# Side-chain swaps in a minibinder for citrate lyase gamma chain

The target is the gamma chain of citrate lyase from Gammaproteobacteria. Its binding site is mostly helical, combining a hydrophobic surface with exposed arginines and, along one edge, a polar stretch of loop and strand.

Target sequence: MKICESAVAGTLESSDLFVEVEPSETFSLWVSSSATQFRDAIEQHVRRELDKLNVTDGQWRVTDSGALDCIITARLQAAALRGANQQALPWEKFV

The starting binder, a 90-residue helical miniprotein: SRRARRERARQELQEFYLLIANVAKKYAGKSEKEAARLVKQLAKLGKKFLKAPDPSKAERKIRKLFKKNGVSKEIAKEAVKILKKAKALQ

Co-folded model of the target and the binder:
Amino acid sequence: MKICESAVAGTLESSDLFVEVEPSETFSLWVSSSATQFRDAIEQHVRRELDKLNVTDGQWRVTDSGALDCIITARLQAAALRGANQQALPWEKFV
Amino acid sequence: SRRARRERARQELQEFYLLIANVAKKYAGKSEKEAARLVKQLAKLGKKFLKAPDPSKAERKIRKLFKKNGVSKEIAKEAVKILKKAKALQ
């Protein structure tokens, strides 16, 4: 899918993930984590999720505040779907 | 604004649905049918949580359903936090 709109998902609250994306044909990904030793693992998780969604574009910023893996997955999916202009999130397709 | 807040509340509820779908796929049962049934049950309880003036009963049922299906307390807590965020925005 193509990122054609700016989108956000999640929050900066404890145990959450905040995801921001802006449209760009040049892909970039910036990841920070409150637990800096986990930054690389979180980045690899983010890249896997974007690959599963066939997302290869956009300027991405991900701020982790201690999110569980399932939260990381859900927030990334939401941000990507919103950025691709999918207002009704097809959650049934992810079961 | 009120309109922006309602839209944010809808977005949080949809993210709850994405979360429970991924959790059900990973943790619930050995079949897609069992996962789909769990998601439908959790989705109904999520709507009850949002509608109830006091969501405590729906919250307890959500946590119990997660536990019954082998989902950790930490995941259940985070799922309920998403619903609480959505409810606060209504």
């Amino acid at each position: 899918m193509k990122i054609c709109e700016s989108a956000v998902a999640g929050t900066l609250e404890s145990s959450d993930l905040f995801v921001e994306v802006e449209p760009s044909e040049t892909f970039s990904l910036w990841v920070s984590s409150s637990a800096t030793q986990f930054r690389d693992a979180i980045e690899q998780h983010v890249r896997r999720e974007l690959d599963k969604l066939n997302v290869t574009d956009g300027q991405w910023r991900v701020t982790d505040s201690g999110a569980l893996d399932c939260i990381i997955t859900a927030r990334l999916q939401a941000a990507a779907l919103r950025g691709a202009n999918q207002q009704a999130l097809p959650w049934e397709k992810f079961v | 604004s009120r309109r922006a807040r309602r839209e944010r509340a809808r977005q949080e509820l949809q993210e709850f649905y994405l979360l429970i779908a991924n959790v059900a796929k990973k943790y619930a049962g050995k079949s897609e049918k069992e996962a789909a049934r769990l998601v439908k049950q959790l989705a109904k309880l999520g709507k009850k949580f949002l509608k109830a003036p006091d969501p405590s009963k729906a919250e307890r049922k959500i946590r119990k359903l997660f536990k019954k299906n082998g989902v950790s307390k930490e995941i259940a807590k985070e799922a309920v936090k998403i619903l609480k965020k959505a409810k606060a925005l209504q």

Binder helix 1 supplies most of the interface, running from the target's Arg75 and Arg82 to its hydrophobic Trp91, Phe94 and Val95. Helix 2 also reaches that patch, while helix 4 meets target Leu68, Cys70 and Ile71 and the polar edge around Glu13.

All structures and binding outcomes here are computed, and none has been measured. Each variant makes one swap in the incumbent, the best design so far, and is compared with it.

## Tyr17Met

Tyr17Met, in binder helix 1, is expected to reduce affinity. Methionine keeps the tyrosine's contact with target Trp91 and also reaches Phe94. Elsewhere, however, binder Glu12 loses its salt bridge to target Arg75, and binder Ala21 and Val39 part from target Phe94 and Val95, respectively. These losses may outweigh the local gain, and the starting design stays.

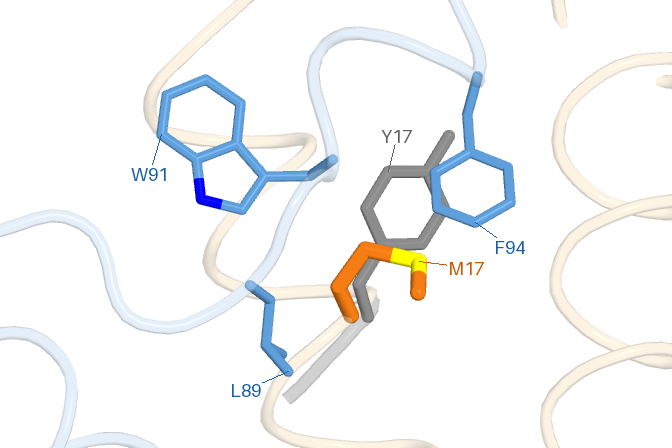
Tyr17Met, with the old side chain in gray, the new one in orange, and target Leu89, Trp91 and Phe94 in blue. These views use one predicted model apiece and draw its polar contacts as dashes; the discussion ignores those that don't recur across predictions.

## Val23Tyr

With Val23Tyr, the design is far less likely to bind, by the model. The helix 1 valine rests against target Cys70, whereas the tyrosine variant cannot be placed reliably on the target. A large ring may not fit here, though there is no dependable structure to check.

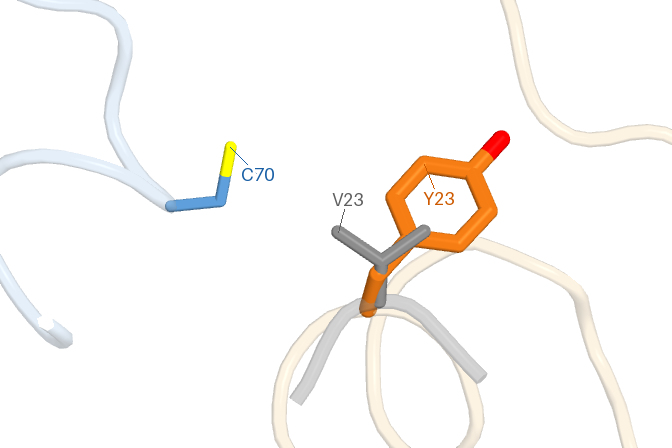
Val23Tyr beside target Cys70.

## Tyr17Phe

Tyr17Phe is far inferior by the score. Tyrosine lies against target Trp91, and phenylalanine offers the same ring, yet no trustworthy binding arrangement emerges. Only the hydroxyl is missing, and the contacts do not explain why the cost is so large.

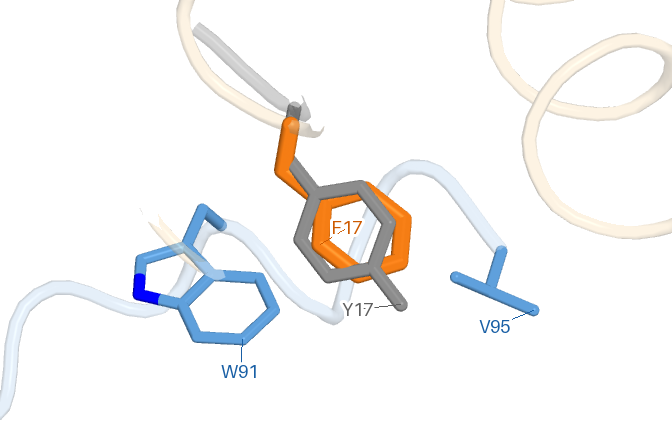
Tyr17Phe with target Trp91 and Val95.

## Glu12Gln

The Glu12Gln variant is predicted to bind much more weakly. In helix 1, glutamate forms a salt bridge with target Arg75; with glutamine, the binder's position becomes uncertain. The two side chains are similar in size, which points to the lost negative charge as a likely cause.

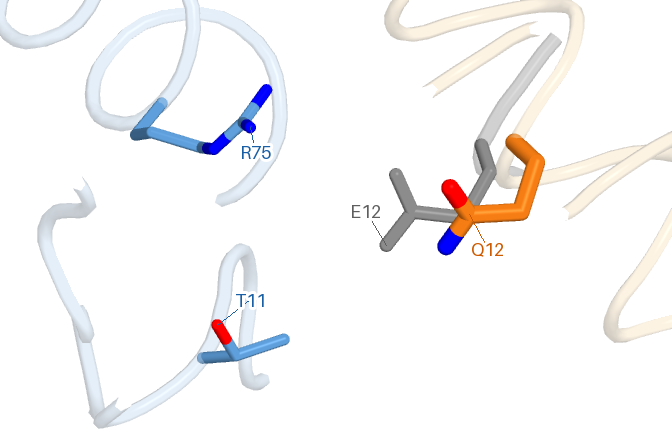
Glu12Gln near target Thr11 and Arg75.

## Ala36Phe

A large drop in affinity is expected from Ala36Phe, in helix 2. Alanine only grazes target Val95, while phenylalanine leans on target Glu92, a poor partner for a hydrophobic ring. The binder also loses the links from its Glu12, Ala21 and Glu78 to target Arg75, Phe94 and Ser15, respectively. Such scattered losses suggest that the added bulk shifts the whole binder.

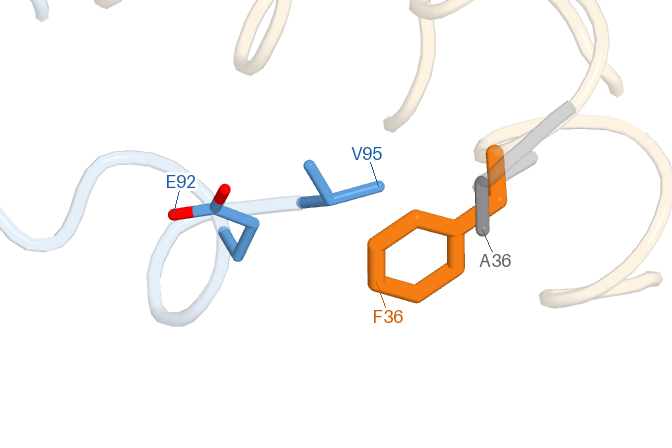
Ala36Phe with target Glu92 and Val95.

## Glu15Gln

Glu15Gln is predicted to weaken binding greatly. This helix 1 glutamate touches target Ala78 and forms salt bridges with Arg75 and Arg82. Glutamine instead hydrogen-bonds to Arg75 and the backbone of Ala74. Binder Gln14 gains a hydrogen bond to target Arg82, but binder Glu12 loses its salt bridge and Val39 leaves the hydrophobic patch. The new bonds apparently fail to compensate.

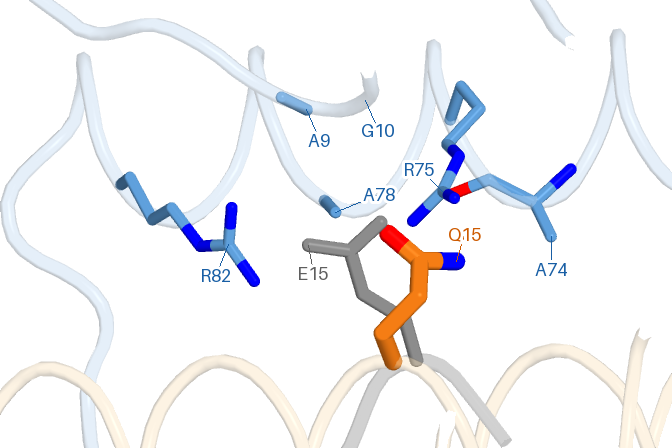
Glu15Gln among target Ala74, Arg75, Ala78 and Arg82.

## Lys85Arg

Lys85Arg, in helix 4, is expected to enhance affinity and becomes the incumbent. Lysine touches target Thr11 and pairs with both Glu13 and Asp16. Arginine keeps Thr11 and Glu13, gives up Asp16, and remains near the like charge of target Arg75. Its broad guanidinium group may pair better with Glu13, but the contacts alone do not explain the gain.

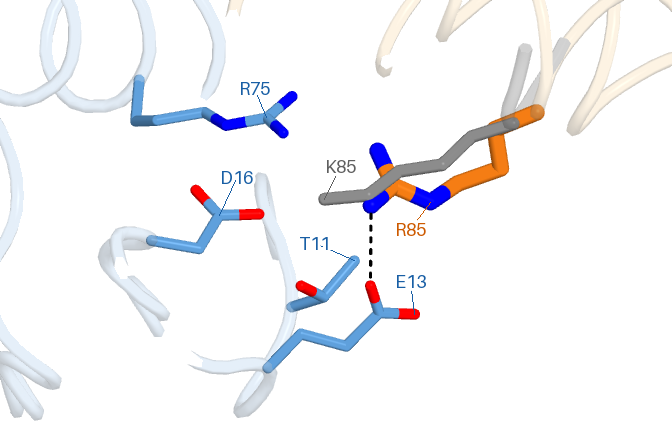
Lys85Arg with target Thr11, Glu13, Asp16 and Arg75.

## Ile75Val

By the score, Ile75Val is inferior. Either residue at this helix 4 position touches target Cys70, but with valine, binder Glu78 and Lys81 both lose their hydrogen bonds to target Ser15. The shorter side chain may change how the helix sits.

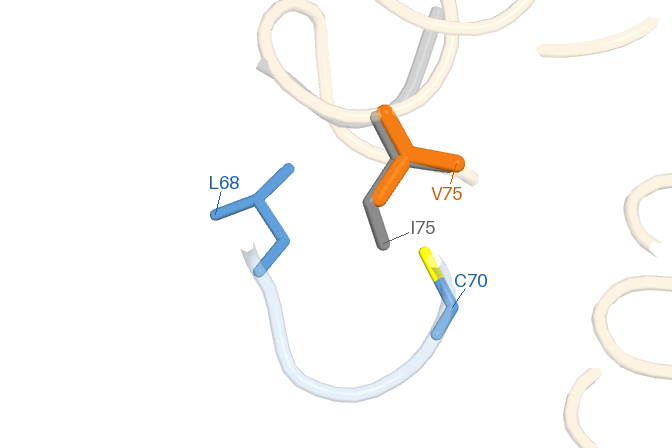
Ile75Val beside target Leu68 and Cys70.

## Glu15Thr

The Glu15Thr variant is predicted to bind more tightly and is carried forward. Threonine trades glutamate's salt bridges for a hydrogen bond to target Arg75, against which it still rests. Binder Leu18 and Val23 lose contact with target Trp91 and Cys70, respectively.

Charge is evidently dispensable at position 15, yet neutral glutamine fares badly in the starting design. A short, branched side chain may engage Arg75 without disturbing its salt bridge to binder Glu12, which survives here and is lost with glutamine.

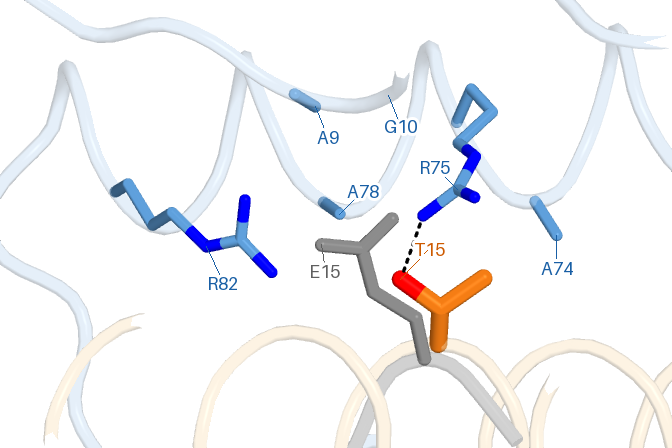
Glu15Thr among target Ala74, Arg75, Ala78 and Arg82.

## Tyr17Met alongside Thr15 and Arg85

On this incumbent, Tyr17Met leaves predicted affinity about the same and is not kept. Methionine again adds target Phe94 to the Trp91 contact, while binder Gln14 moves from target Leu89 to Ala88. This time the binder's Glu12 salt bridge is not lost, which may explain why the earlier penalty disappears. The effect of a swap depends on the sequence around it.

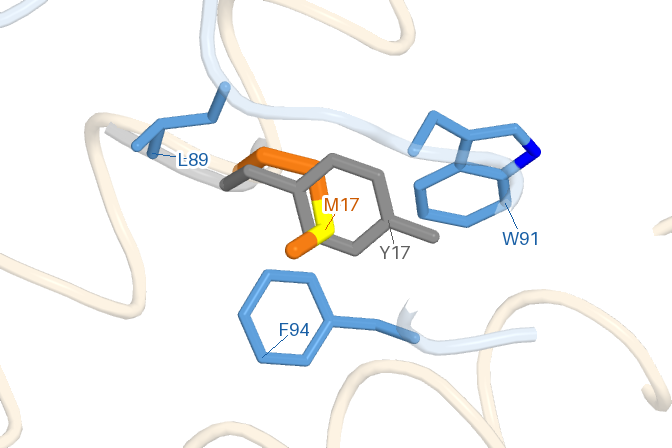
Tyr17Met with target Leu89, Trp91 and Phe94.

## Glu12Asp

Glu12Asp is expected to reduce affinity sharply. Aspartate preserves the salt bridge to target Arg75, and new contacts even appear: binder Glu7 pairs with target Arg82, binder Gln11 hydrogen-bonds to the backbone of target Val8, and binder Thr15 touches target Ala74. Nothing there accounts for the drop, although a shorter acid might pull helix 1 into a less favorable position. Together with Glu12Gln, this suggests that both charge and reach matter.

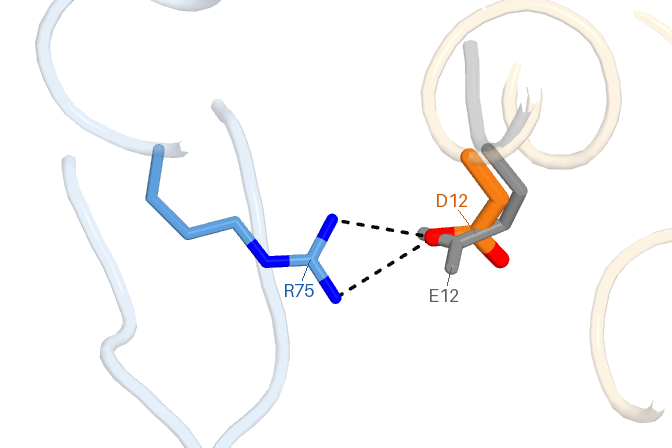
Glu12Asp beside target Arg75.

## Val39Ala

Val39Ala is superior by the score and takes over as the incumbent. Going into this swap, the helix 2 valine only brushes target Trp91, Phe94 and Val95. Alanine settles against Trp91, as does binder Ile20. Binder Leu18 and Ala21 gain contacts with target Ala74 and Val95, respectively, while binder Gln14 loses target Leu89. Trimming the side chain plausibly lets the hydrophobic patch nestle closer to helices 1 and 2.

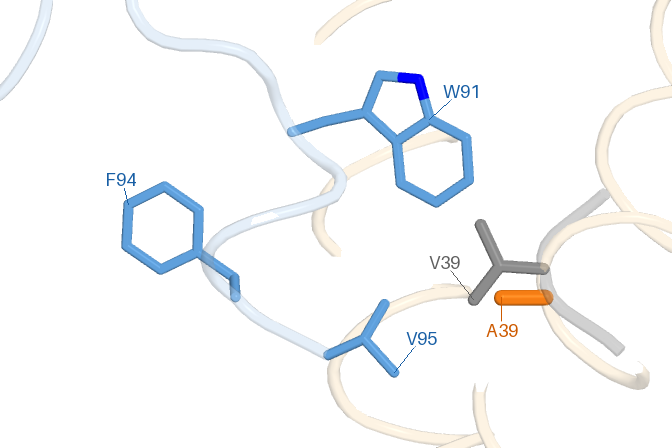
Val39Ala with target Trp91, Phe94 and Val95.

## Ile20Thr

With Ile20Thr, the design is about as likely to bind, by the model, so isoleucine stays. The smaller, more polar threonine gives up this helix 1 position's contact with target Trp91 and finds no lasting replacement. That contact therefore seems to contribute little by itself.

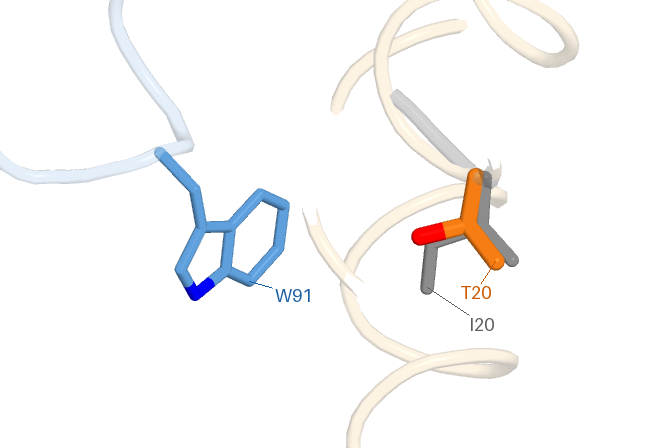
Ile20Thr near target Trp91.

## Ile75Leu

Ile75Leu is level with the incumbent by the score and is not adopted. Leucine extends the contact with target Cys70 to Leu68 and Ile71. As with valine, though, binder Glu78 and Lys81 lose their hydrogen bonds to target Ser15, and Glu78 also leaves target Leu68. Broader hydrophobic contact may offset a polar loss that valine cannot make up.

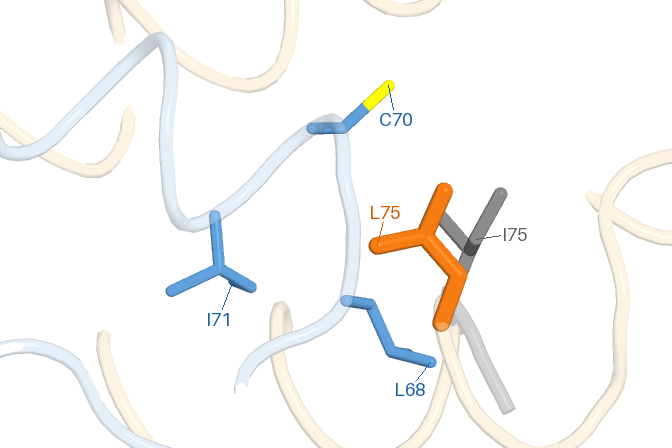
Ile75Leu with target Leu68, Cys70 and Ile71.

## Lys25Tyr

Weaker binding is predicted for Lys25Tyr, in helix 1. Lysine touches only target Val95, whereas tyrosine spreads over Trp91, Phe94 and Val95. Meanwhile, binder Ile20 loses target Trp91 and binder Ala21 loses target Val95. The ring seems to compete with its neighbors for a surface they already cover.

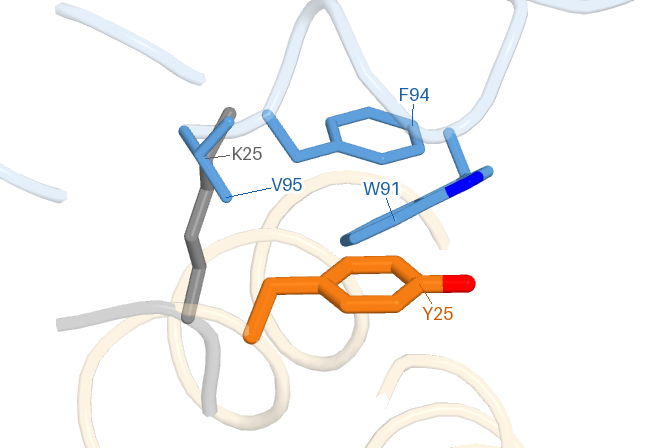
Lys25Tyr beside target Trp91, Phe94 and Val95.

## Arg85Gln

Arg85Gln makes the design less likely to bind, by the model. Arginine lies against target Thr11 and pairs with Glu13, while the shorter, neutral glutamine holds no consistent contact with the target. Since lysine also makes both contacts, this position appears to favor a long, positive side chain.

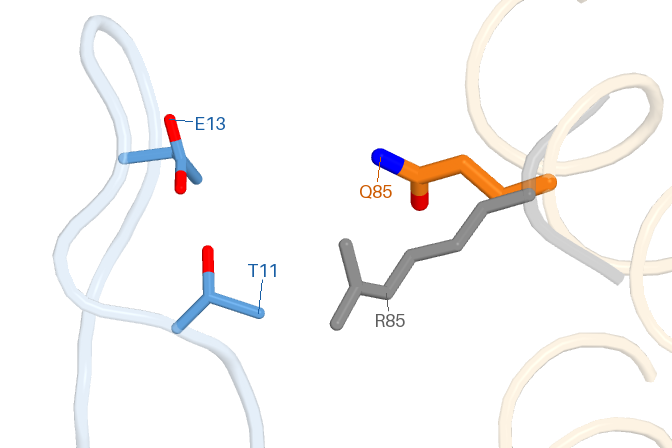
Arg85Gln with target Thr11 and Glu13.

## Glu78Leu

Glu78Leu, in helix 4, is expected to lower affinity. Leucine keeps glutamate's contacts with target Leu68 and Ile71, but its side chain cannot hydrogen-bond to Ser15. Binder Lys81 also leaves Ser15, pairing with target Glu13 instead, and binder Arg85 loses target Thr11. A new salt bridge from binder Glu7 to target Arg82 apparently does not repay the disruption along the polar edge.

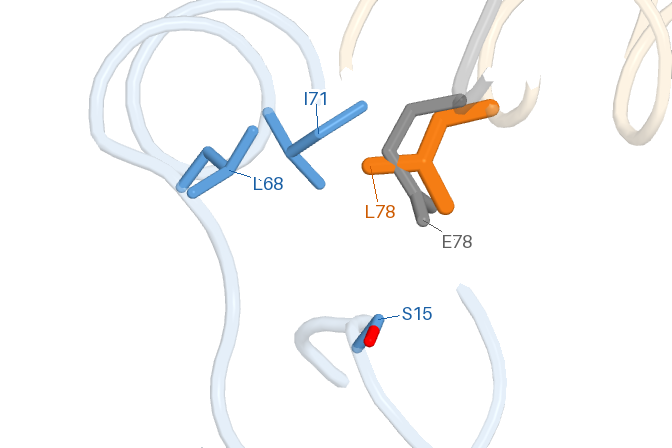
Glu78Leu near target Ser15, Leu68 and Ile71.

## The design with Glu15Thr, Val39Ala and Lys85Arg

The best design overall carries these three swaps. It is predicted to bind far more tightly than the start, and its interface is modelled with confidence.

Final sequence: SRRARRERARQELQTFYLLIANVAKKYAGKSEKEAARLAKQLAKLGKKFLKAPDPSKAERKIRKLFKKNGVSKEIAKEAVKILKRAKALQ

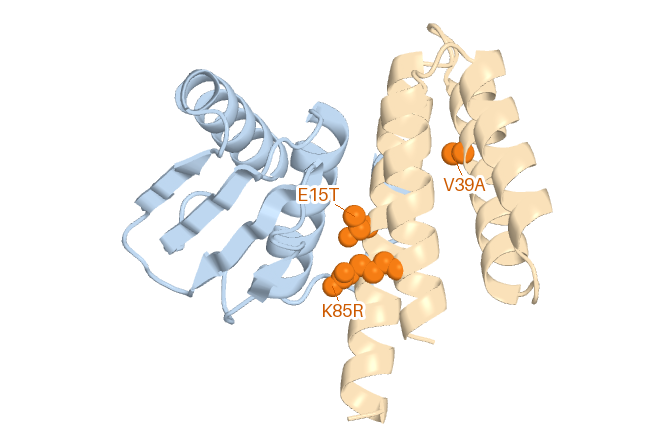
The final complex, with the target in pale blue, the binder in pale orange, and the Glu15Thr, Val39Ala and Lys85Arg side chains as orange spheres.

## What this target wants from a binder

At target Arg75, the predictions favor glutamate at binder position 12 and a compact hydrogen-bonding threonine at 15. They disfavor glutamine at either position and aspartate at 12. Further along helix 1, Leu18 and Leu19 supply hydrophobic contact and Asn22 hydrogen-bonds to target Gln77, although no variant tests these three.

Around target Trp91, Phe94 and Val95, the predictions favor a close fit, with a small alanine at binder position 39 and no aromatic bulk at 25 or 36. Tyrosine is the safest choice at 17, where methionine is tolerated only in the later background and phenylalanine fares badly. Position 20 accepts isoleucine or threonine.

Near target Cys70, they favor isoleucine or leucine over valine at binder position 75, and disfavor tyrosine at 23. Along the polar edge, they favor a glutamate at 78 that joins binder Lys81 in hydrogen-bonding to target Ser15, and a long positive side chain at 85, preferably arginine, facing target Glu13.